# Mutating a nanobody against a Ryr domain protein

The surface this nanobody covered was mostly helical, with a few loops alongside, and it mixed aromatic side chains with lysines and aspartates. It belongs to a ryanodine receptor Ryr domain-containing protein, of which the sequence here may be a single domain.

Target sequence: MNDVAAIAKICHEVNRAYCLSLGDESQPKWEDAPQWQRDSAINGVEFHLNNETTPEQSHENWMKDKVADGWVYGEVKDPEKKTHPCMVPYAQLPLEQRTKDYLFKAVVDSYK

Starting nanobody (VHH, 121 residues): EVKLVESGGGLVQPGGSLRLSCAASGRTSFILIVGWYRQTPGKQRDLVAGISRSGNLDYGDSVKGRFTISRDNTKNTVYLQMNSLKPEDTAVYYCAALSLWPPIGEDFDYWGQGTQVTVSS

Predicted complex (target, then binder):
């Protein structure tokens, strides 16, 4: 049986390690992460355990909802202006972002 | 479009109570988490409370036992009941929301305009 919280912790720590390899120290250890961040990871794990959605499909779903809400591309995320740097087709996402998505899914898939 | 509108702020004496409301409108069905943050001038926003789509609750350490977050799905409204208020609770309180399937490492996407809470004798 899958322990969703345990899998989510692994996903979080893999992402944190990847960020560190790029010089990005912004991610807290799982135990220090706010509950909303842990809940987001848990939700992502539950989703991928129950669905065969690729990172590209997840991005397209996210972007479709954002477009419907009036979001557009911008170099800086600005919720007031509704701009987001990831509002581009998946193939145009920065490699770093695509890598994070695939690492998350790979961890979850290893438990299937 | 998703909009968040806070209400219920005001002036209250120490020990008093207030109930904040965050009314959500628009495409609310794809919202994963709704949270309350507060900010004093010159400081970063601090997590006060959060409620996820599945009902998981989160509270900042300084408000545990005094504040309660709840949700009314028929009104698309999230509430923050604040009891035993202290002068340290004085801040602008913001409602925030995170959508489903965010990019990994993503922060909240939607913010309200804020409502002032002032606790003074």
């Amino acid at each position: 049986m899958n322990d969703v919280a345990a899998i989510a912790k692994i996903c979080h720590e893999v992402n944190r390690a990847y960020c560190l390899s790029l010089g990005d120290e912004s991610q807290p250890k799982w135990e220090d992460a706010p509950q909303w961040q842990r809940d987001s990871a848990i939700n992502g794990v539950e989703f991928h355990l129950n669905n065969e959605t690729t990172p590209e499909q997840s991005h397209e779903n996210w972007m479709k909802d954002k477009v419907a809400d009036g979001w557009v591309y911008g170099e800086v995320k600005d919720p007031e202006k509704k701009t987001h740097p990831c509002m581009v087709p998946y193939a145009q996402l920065p490699l770093e972002q695509r890598t994070k998505d695939y690492l998350f899914k790979a961890v979850v898939d290893s438990y299937k | 479009e998703v909009k968040l509108v806070e209400s219920g702020g005001g002036l209250v004496q120490p020990g008093g109570s207030l109930r904040l409301s965050c009314a959500a409108s628009g495409r609310t069905s794809f919202i994963l988490i709704v949270g309350w943050y507060r900010q004093t001038p010159g400081k970063q926003r601090d997590l006060v409370a959060g409620i996820s789509r599945s009902g998981n609750l989160d509270y900042g350490d300084s408000v545990k036992g005094r504040f309660t977050i709840s949700r009314d799905n028929t009104k698309n409204t999230v509430y923050l009941q604040m009891n035993s208020l202290k002068p340290e609770d004085t801040a602008v309180y913001y409602c925030a929301a995170l959508s489903l399937w965010p990019p990994i490492g993503e922060d909240f996407d939607y913010w309200g305009q804020g409502t002032q809470v002032t606790v003074s004798s």

Every structure and binding outcome below came from computation rather than experiment. Numbering runs sequentially along each chain and follows no antibody scheme.

At the start, CDR3 supplied most of the interface. Its W101, P103, I104 and F108 rested against the target's F47, W62, F104 and W36, respectively, while its acidic E106 and D109 paired with target lysines. In CDR1, R27 and F30 met the target's D65. Each variant was built on the current lead, meaning the best design up to that point, and compared with it.

## R27Y, S52K and P102H

The binder bearing R27Y, S52K and P102H was predicted to stick to the target worse than the starting design. R27 had formed a salt bridge with target D65, which tyrosine cannot do. S52 in CDR2 had only grazed target D39, and P102 in CDR3 had grazed target S40 and W62. The variant could not be placed reliably, and no single mutation could be blamed.

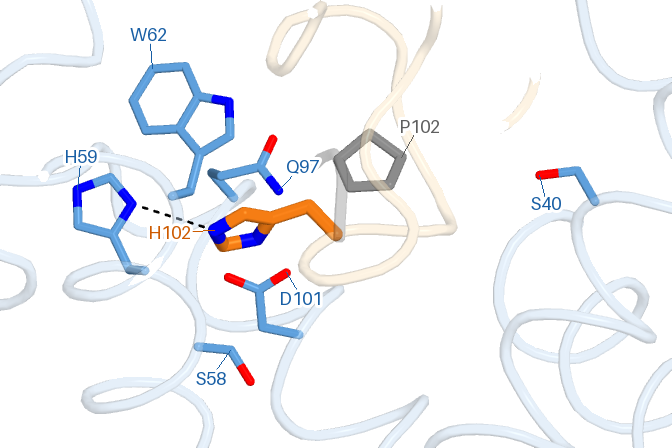
P102H near target S40, W62 and Q97, with the old side chain in gray, the new one in orange and target residues in blue. Throughout, dashed lines are the polar contacts of just the one model drawn; the description keeps to bonds found in a majority of the models.

## S99R and L100M

The CDR3 pair S99R and L100M is worth a look, because it impaired predicted binding. S99 had only brushed target W62, and L100 target N43, so there was little direct contact to lose. With no dependable pose for the variant, the contacts did not explain the result.

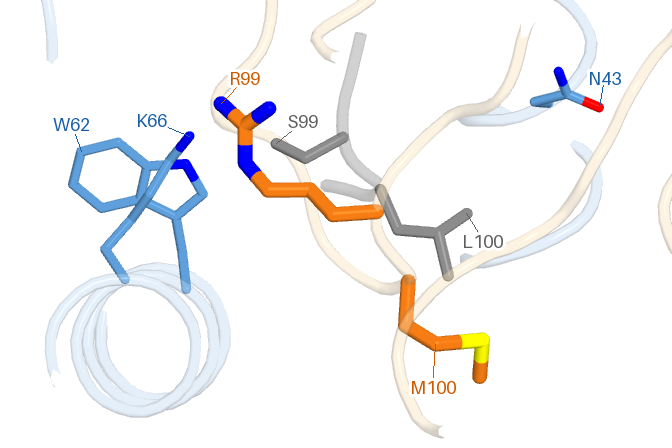
S99R and L100M with target N43, W62 and K66.

## I33V and W101N

According to the prediction, I33V with W101N made the binder better at holding the target. In CDR1, I33 had lacked a steady contact, whereas the smaller valine packed against target W36. In CDR3, W101 had leaned on target F47 and N61; asparagine kept the F47 contact and added a hydrogen bond to target N43, a natural partner for an amide.

Elsewhere, binder N56 gained a hydrogen bond to target D39, while binder D109 lost its salt bridge to target K77. The smaller side chains may have let the loops settle differently, though their contributions could not be separated. Both were carried forward in the current lead.

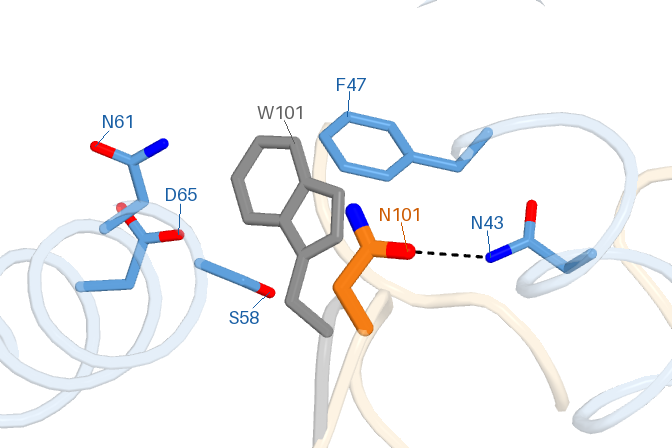
W101N with target N43, F47 and N61.

## D58S, P102Y and E106S

Per the model, D58S, P102Y and E106S together probably impaired recognition of the target severely. D58 in CDR2 had hydrogen-bonded to the backbone of target Q35, and E106 had engaged target K77 and H84. The serines removed both charges, while tyrosine put a large ring at a site of only glancing contact. Any of these could have hurt, and no clear pose emerged to distinguish them.

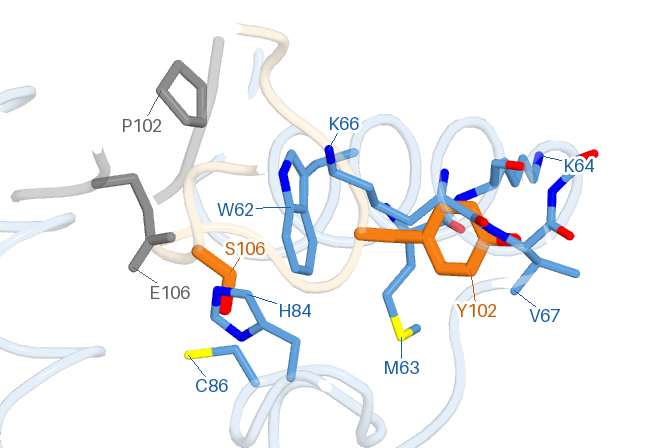
P102Y and E106S laid onto the earlier design's pose, near target W62, K66 and H84.

## D109Y

With D109Y, the binder was expected to stick far worse than the current lead. D109 had formed a salt bridge with target K66 while resting against target W71. The tyrosine's position was uncertain, but the result suggested that a ring near that tryptophan was no substitute for a charge near the lysine.

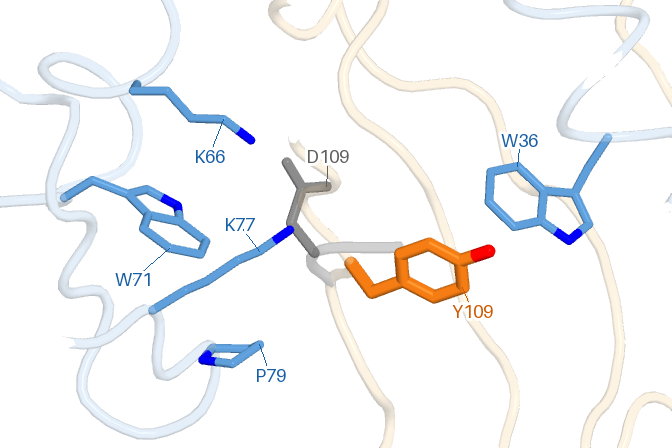
D109Y overlaid on the earlier design's pose, with target K66, W71 and K77.

## I104W and D109I

Combining I104W with D109I deserves a look, because it sharply reduced computed binding. I104 had nestled among target N15, K100, D101 and F104, where tryptophan may have been too bulky. However, isoleucine at 109 also removed the charge facing target K66, which might account for the whole loss. No trustworthy pose was available to settle it.

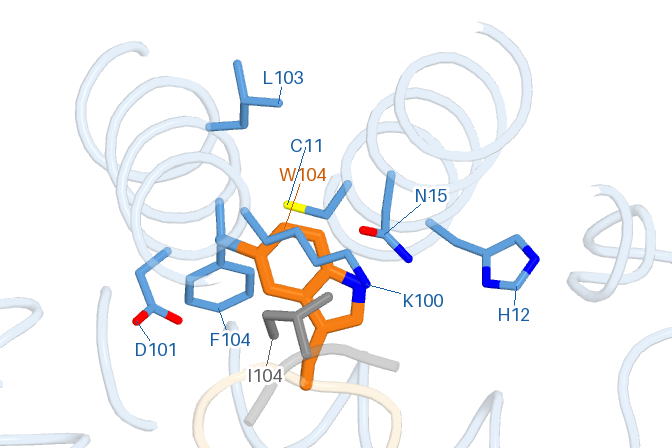
I104W among target N15, K100, D101 and F104.

## N101W, P103Y and D109G

In the prediction, N101W, P103Y and D109G left the binder much worse at holding the target. They removed the amide that bonded to target N43, the proline that lay against target W62 and Q97, and the acid that paired with target K66. Losing a proline and gaining a glycine may also have loosened CDR3, but the bound arrangement was unresolved.

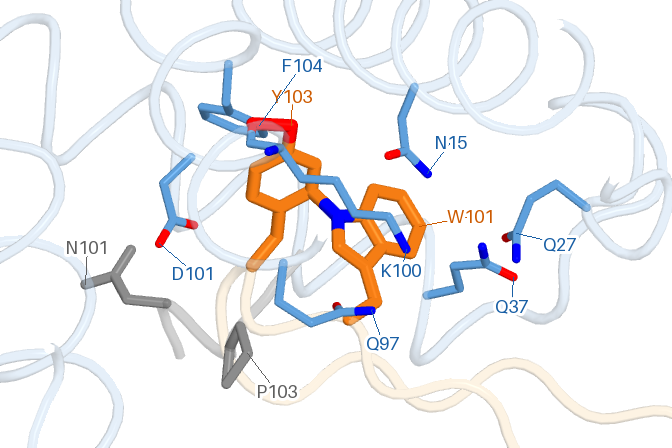
P103Y and N101W with target Q97, K100, D101 and F104.

## D109W

The model indicated that D109W probably damaged recognition badly. Tryptophan offered plenty of surface for target W71 but no charge for target K66, and the variant had no convincing pose. As with tyrosine, lost charge, added bulk or both could have been responsible.

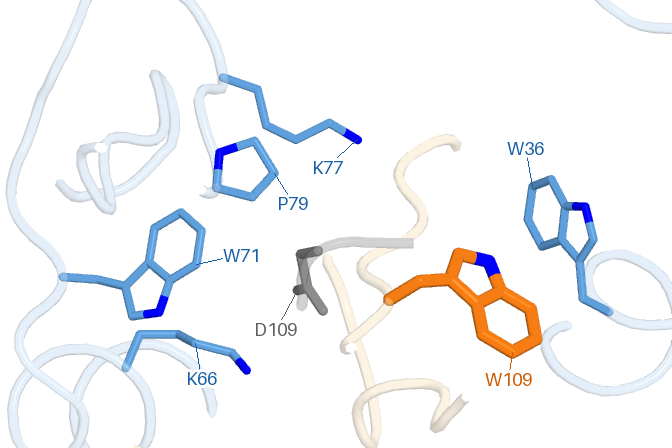
D109W with target K66, W71, K77 and P79.

## D107E

The binder carrying D107E was predicted to stick less well than the current lead. This CDR3 aspartate had packed against target W36 and made a backbone hydrogen bond with target K77. Glutamate kept the hydrogen bond but lost the packing. Since the charge was unchanged, the extra methylene presumably spoiled the fit.

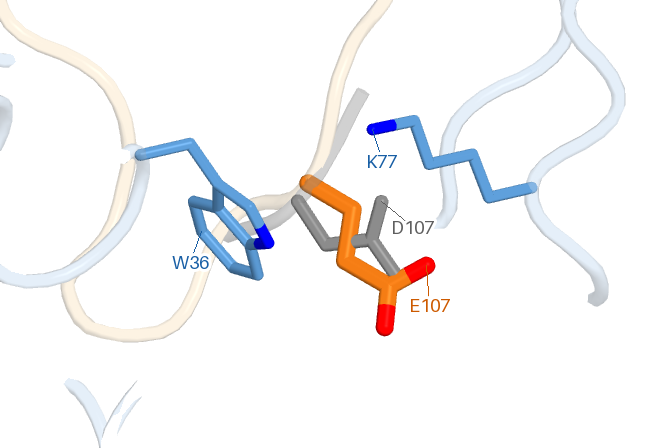
D107E with target W36 and K77.

## L98T

L98T merits attention, because it weakened modelled binding. L98 in CDR3 had rested on target W36, whereas the shorter, more polar threonine made no lasting contact. Binder V33 also came off W36, and binder L32 lost target S40 and N43, so the leucine may have helped seat CDR1. The return of the salt bridge from binder D109 to target K77 did not compensate.

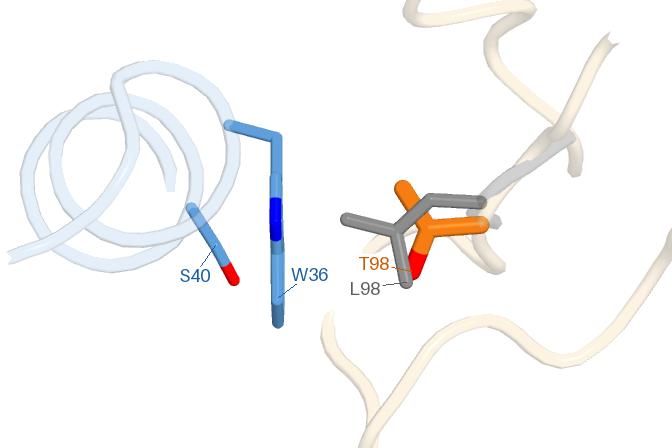
L98T with target W36 and S40.

## F108K

According to the prediction, F108K made the binder far worse at holding the target. The phenylalanine had lain against target W36. Lysine took away that ring and put a positive charge into an acidic stretch facing target lysines. Either could have been costly, although no reliable pose showed where it went.

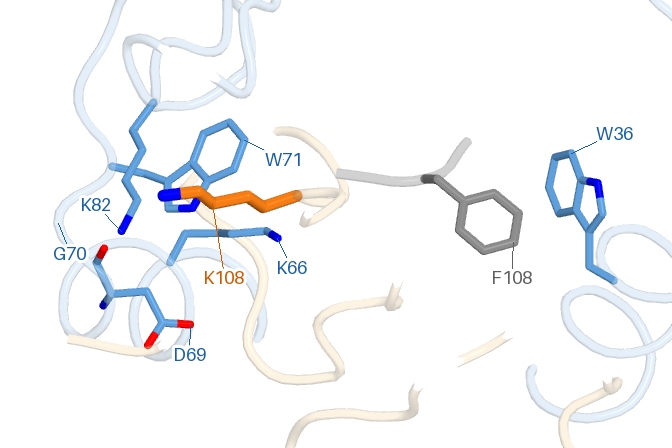
F108K laid onto the earlier design's pose, with target W36, K66 and W71.

## D109N

Per the model, D109N probably caused a large loss of recognition. Asparagine is nearly the size of aspartate and can still hydrogen-bond, but it cannot form the salt bridge to target K66. Although its contacts could not be assigned, this pointed to missing charge as the problem shared by all the replacements at 109.

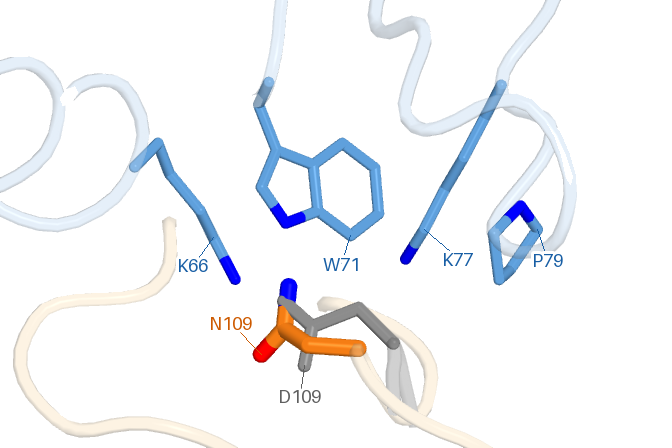
D109N overlaid on the earlier design's pose, with target K66, W71 and K77.

## F108S

The F108S binder was computed to stick far worse than the current lead. It too lacked a well-defined pose. Serine adds no positive charge, so the simplest explanation covering both serine and lysine was the loss of the large hydrophobic ring against target W36.

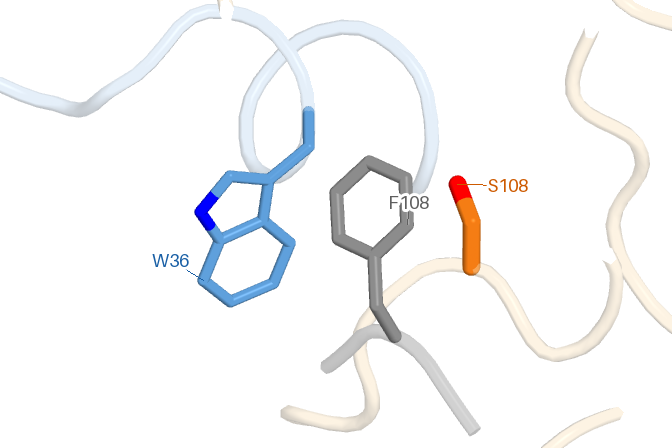
F108S with target W36.

## E106D

E106D is worth a look, because it improved predicted binding. Aspartate kept everything glutamate had done: the salt bridge with target K77, and the hydrogen bond and packing with target H84. Meanwhile, binder D109 regained its own salt bridge to K77. The shorter acid may have let that lysine sit within reach of both carboxylates. This variant became the current lead.

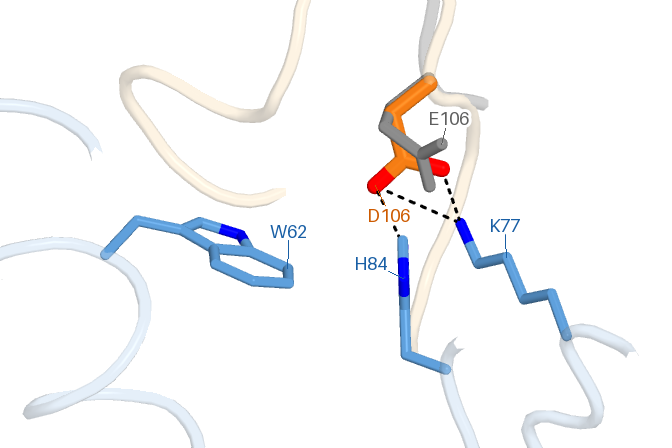
E106D with target W62, K77 and H84.

## L32K and D58G

L32K with D58G made the binder worse at holding the target, according to the prediction. L32 in CDR1 had packed against target S40 and N43, while lysine found no stable partner. Glycine at 58 lost the hydrogen bond to the backbone of target Q35 and hardly reached that residue. Hydrogen bonds from binder N56 and N101 also disappeared, as did the packing of binder V33, suggesting a disturbance beyond the mutated sites.

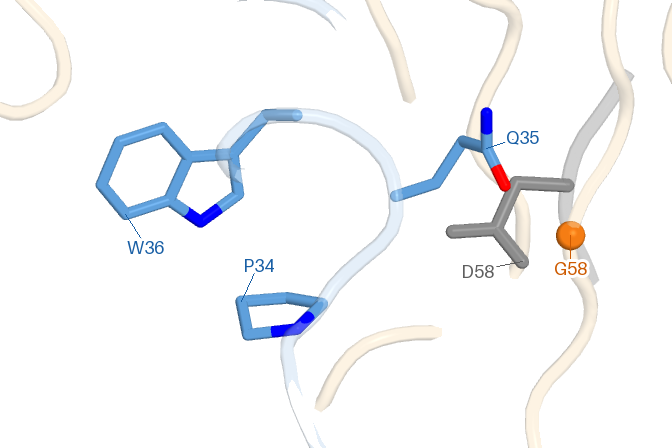
D58G with target P34, Q35 and W36.

## F30I, L32F and D58E

Per the model, F30I, L32F and D58E together probably enhanced recognition. The longer acid at 58 kept its contacts with target Q35, added packing on target P34 and hydrogen-bonded to the backbone of target W36. F32 touched target D39 as well as S40 and N43, while I30 only skimmed target D65, where phenylalanine had packed. Glutamate's reach was a plausible contributor, but no variant isolated it. All three mutations passed into the current lead.

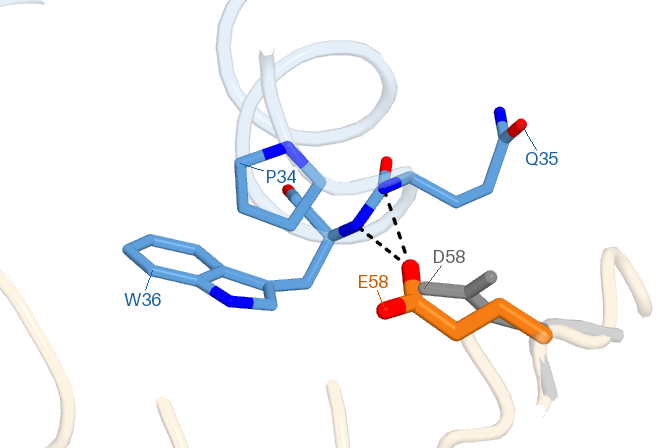
D58E with target P34, Q35 and W36.

## I30R

The binder bearing I30R was predicted to stick about as well as the current lead. Where isoleucine had brushed target D65 and D69, arginine packed against D65 and formed a salt bridge with it. The cost of desolvating and ordering a flexible side chain may have cancelled that gain. Isoleucine stayed.

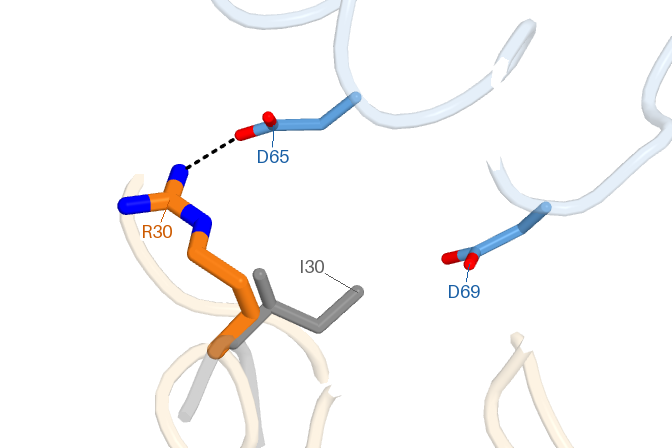
I30R with target D65 and D69.

## F32L

The reversion F32L deserves a look, because it strengthened predicted binding. Leucine gave up target D39 but still covered target S40 and N43. Binder N101 gained packing on target F47, and binder I104 gained a backbone hydrogen bond with target D101 while losing contact with target N15. The smaller residue may have let CDR3 seat better. The result also implied that the earlier triple mutant owed its gain to F30I, D58E or both. Leucine was kept.

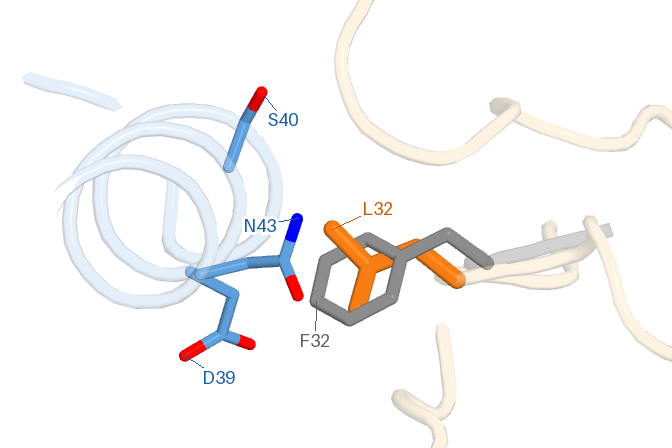
F32L with target D39, S40 and N43.

## The final design and what the target wants

The F32L variant was the best overall. It differed from the start by F30I, I33V, D58E, W101N and E106D, and was predicted to bind far better, with a confidently modelled interface.

Final sequence: EVKLVESGGGLVQPGGSLRLSCAASGRTSIILVVGWYRQTPGKQRDLVAGISRSGNLEYGDSVKGRFTISRDNTKNTVYLQMNSLKPEDTAVYYCAALSLNPPIGDDFDYWGQGTQVTVSS

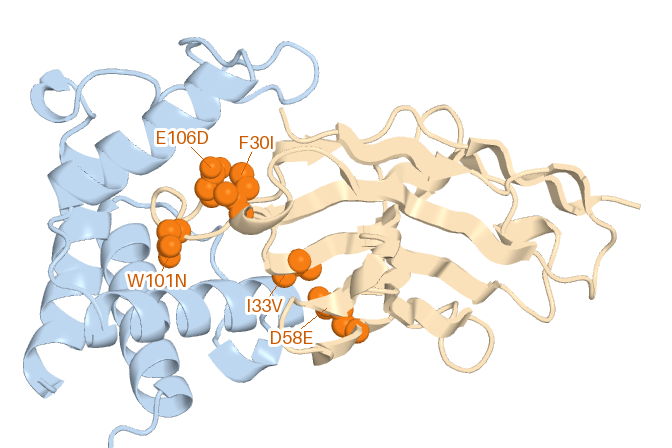
The whole final complex, with the target in pale blue, the binder in pale orange and side chains that differ from the start as orange spheres.

The predictions favored short acids in CDR3 facing the target's K66 and K77. Aspartate outranked glutamate at binder positions 106 and 107, and every variant lacking D109 fared far worse. They also favored hydrophobic cover for target W36, provided by binder F108 and L98 with V33 alongside.

Around that core, the preferred binder had leucine at 32 against target S40 and N43, asparagine at 101 bonded to N43, and glutamate at 58 reaching the backbone of target Q35 and W36. Binder P103 and I104 packed against target W62 and F104, respectively. Positions 33, 58, 101, 103 and 104 were changed only in combinations, so their individual preferences remained less certain.

The changes to avoid, on these predictions, were neutralizing binder D109, putting polar or charged residues at 98 or 108, and enlarging L32 to phenylalanine. An added contact was not enough by itself, as the salt bridge from position 30 brought no clear predicted benefit.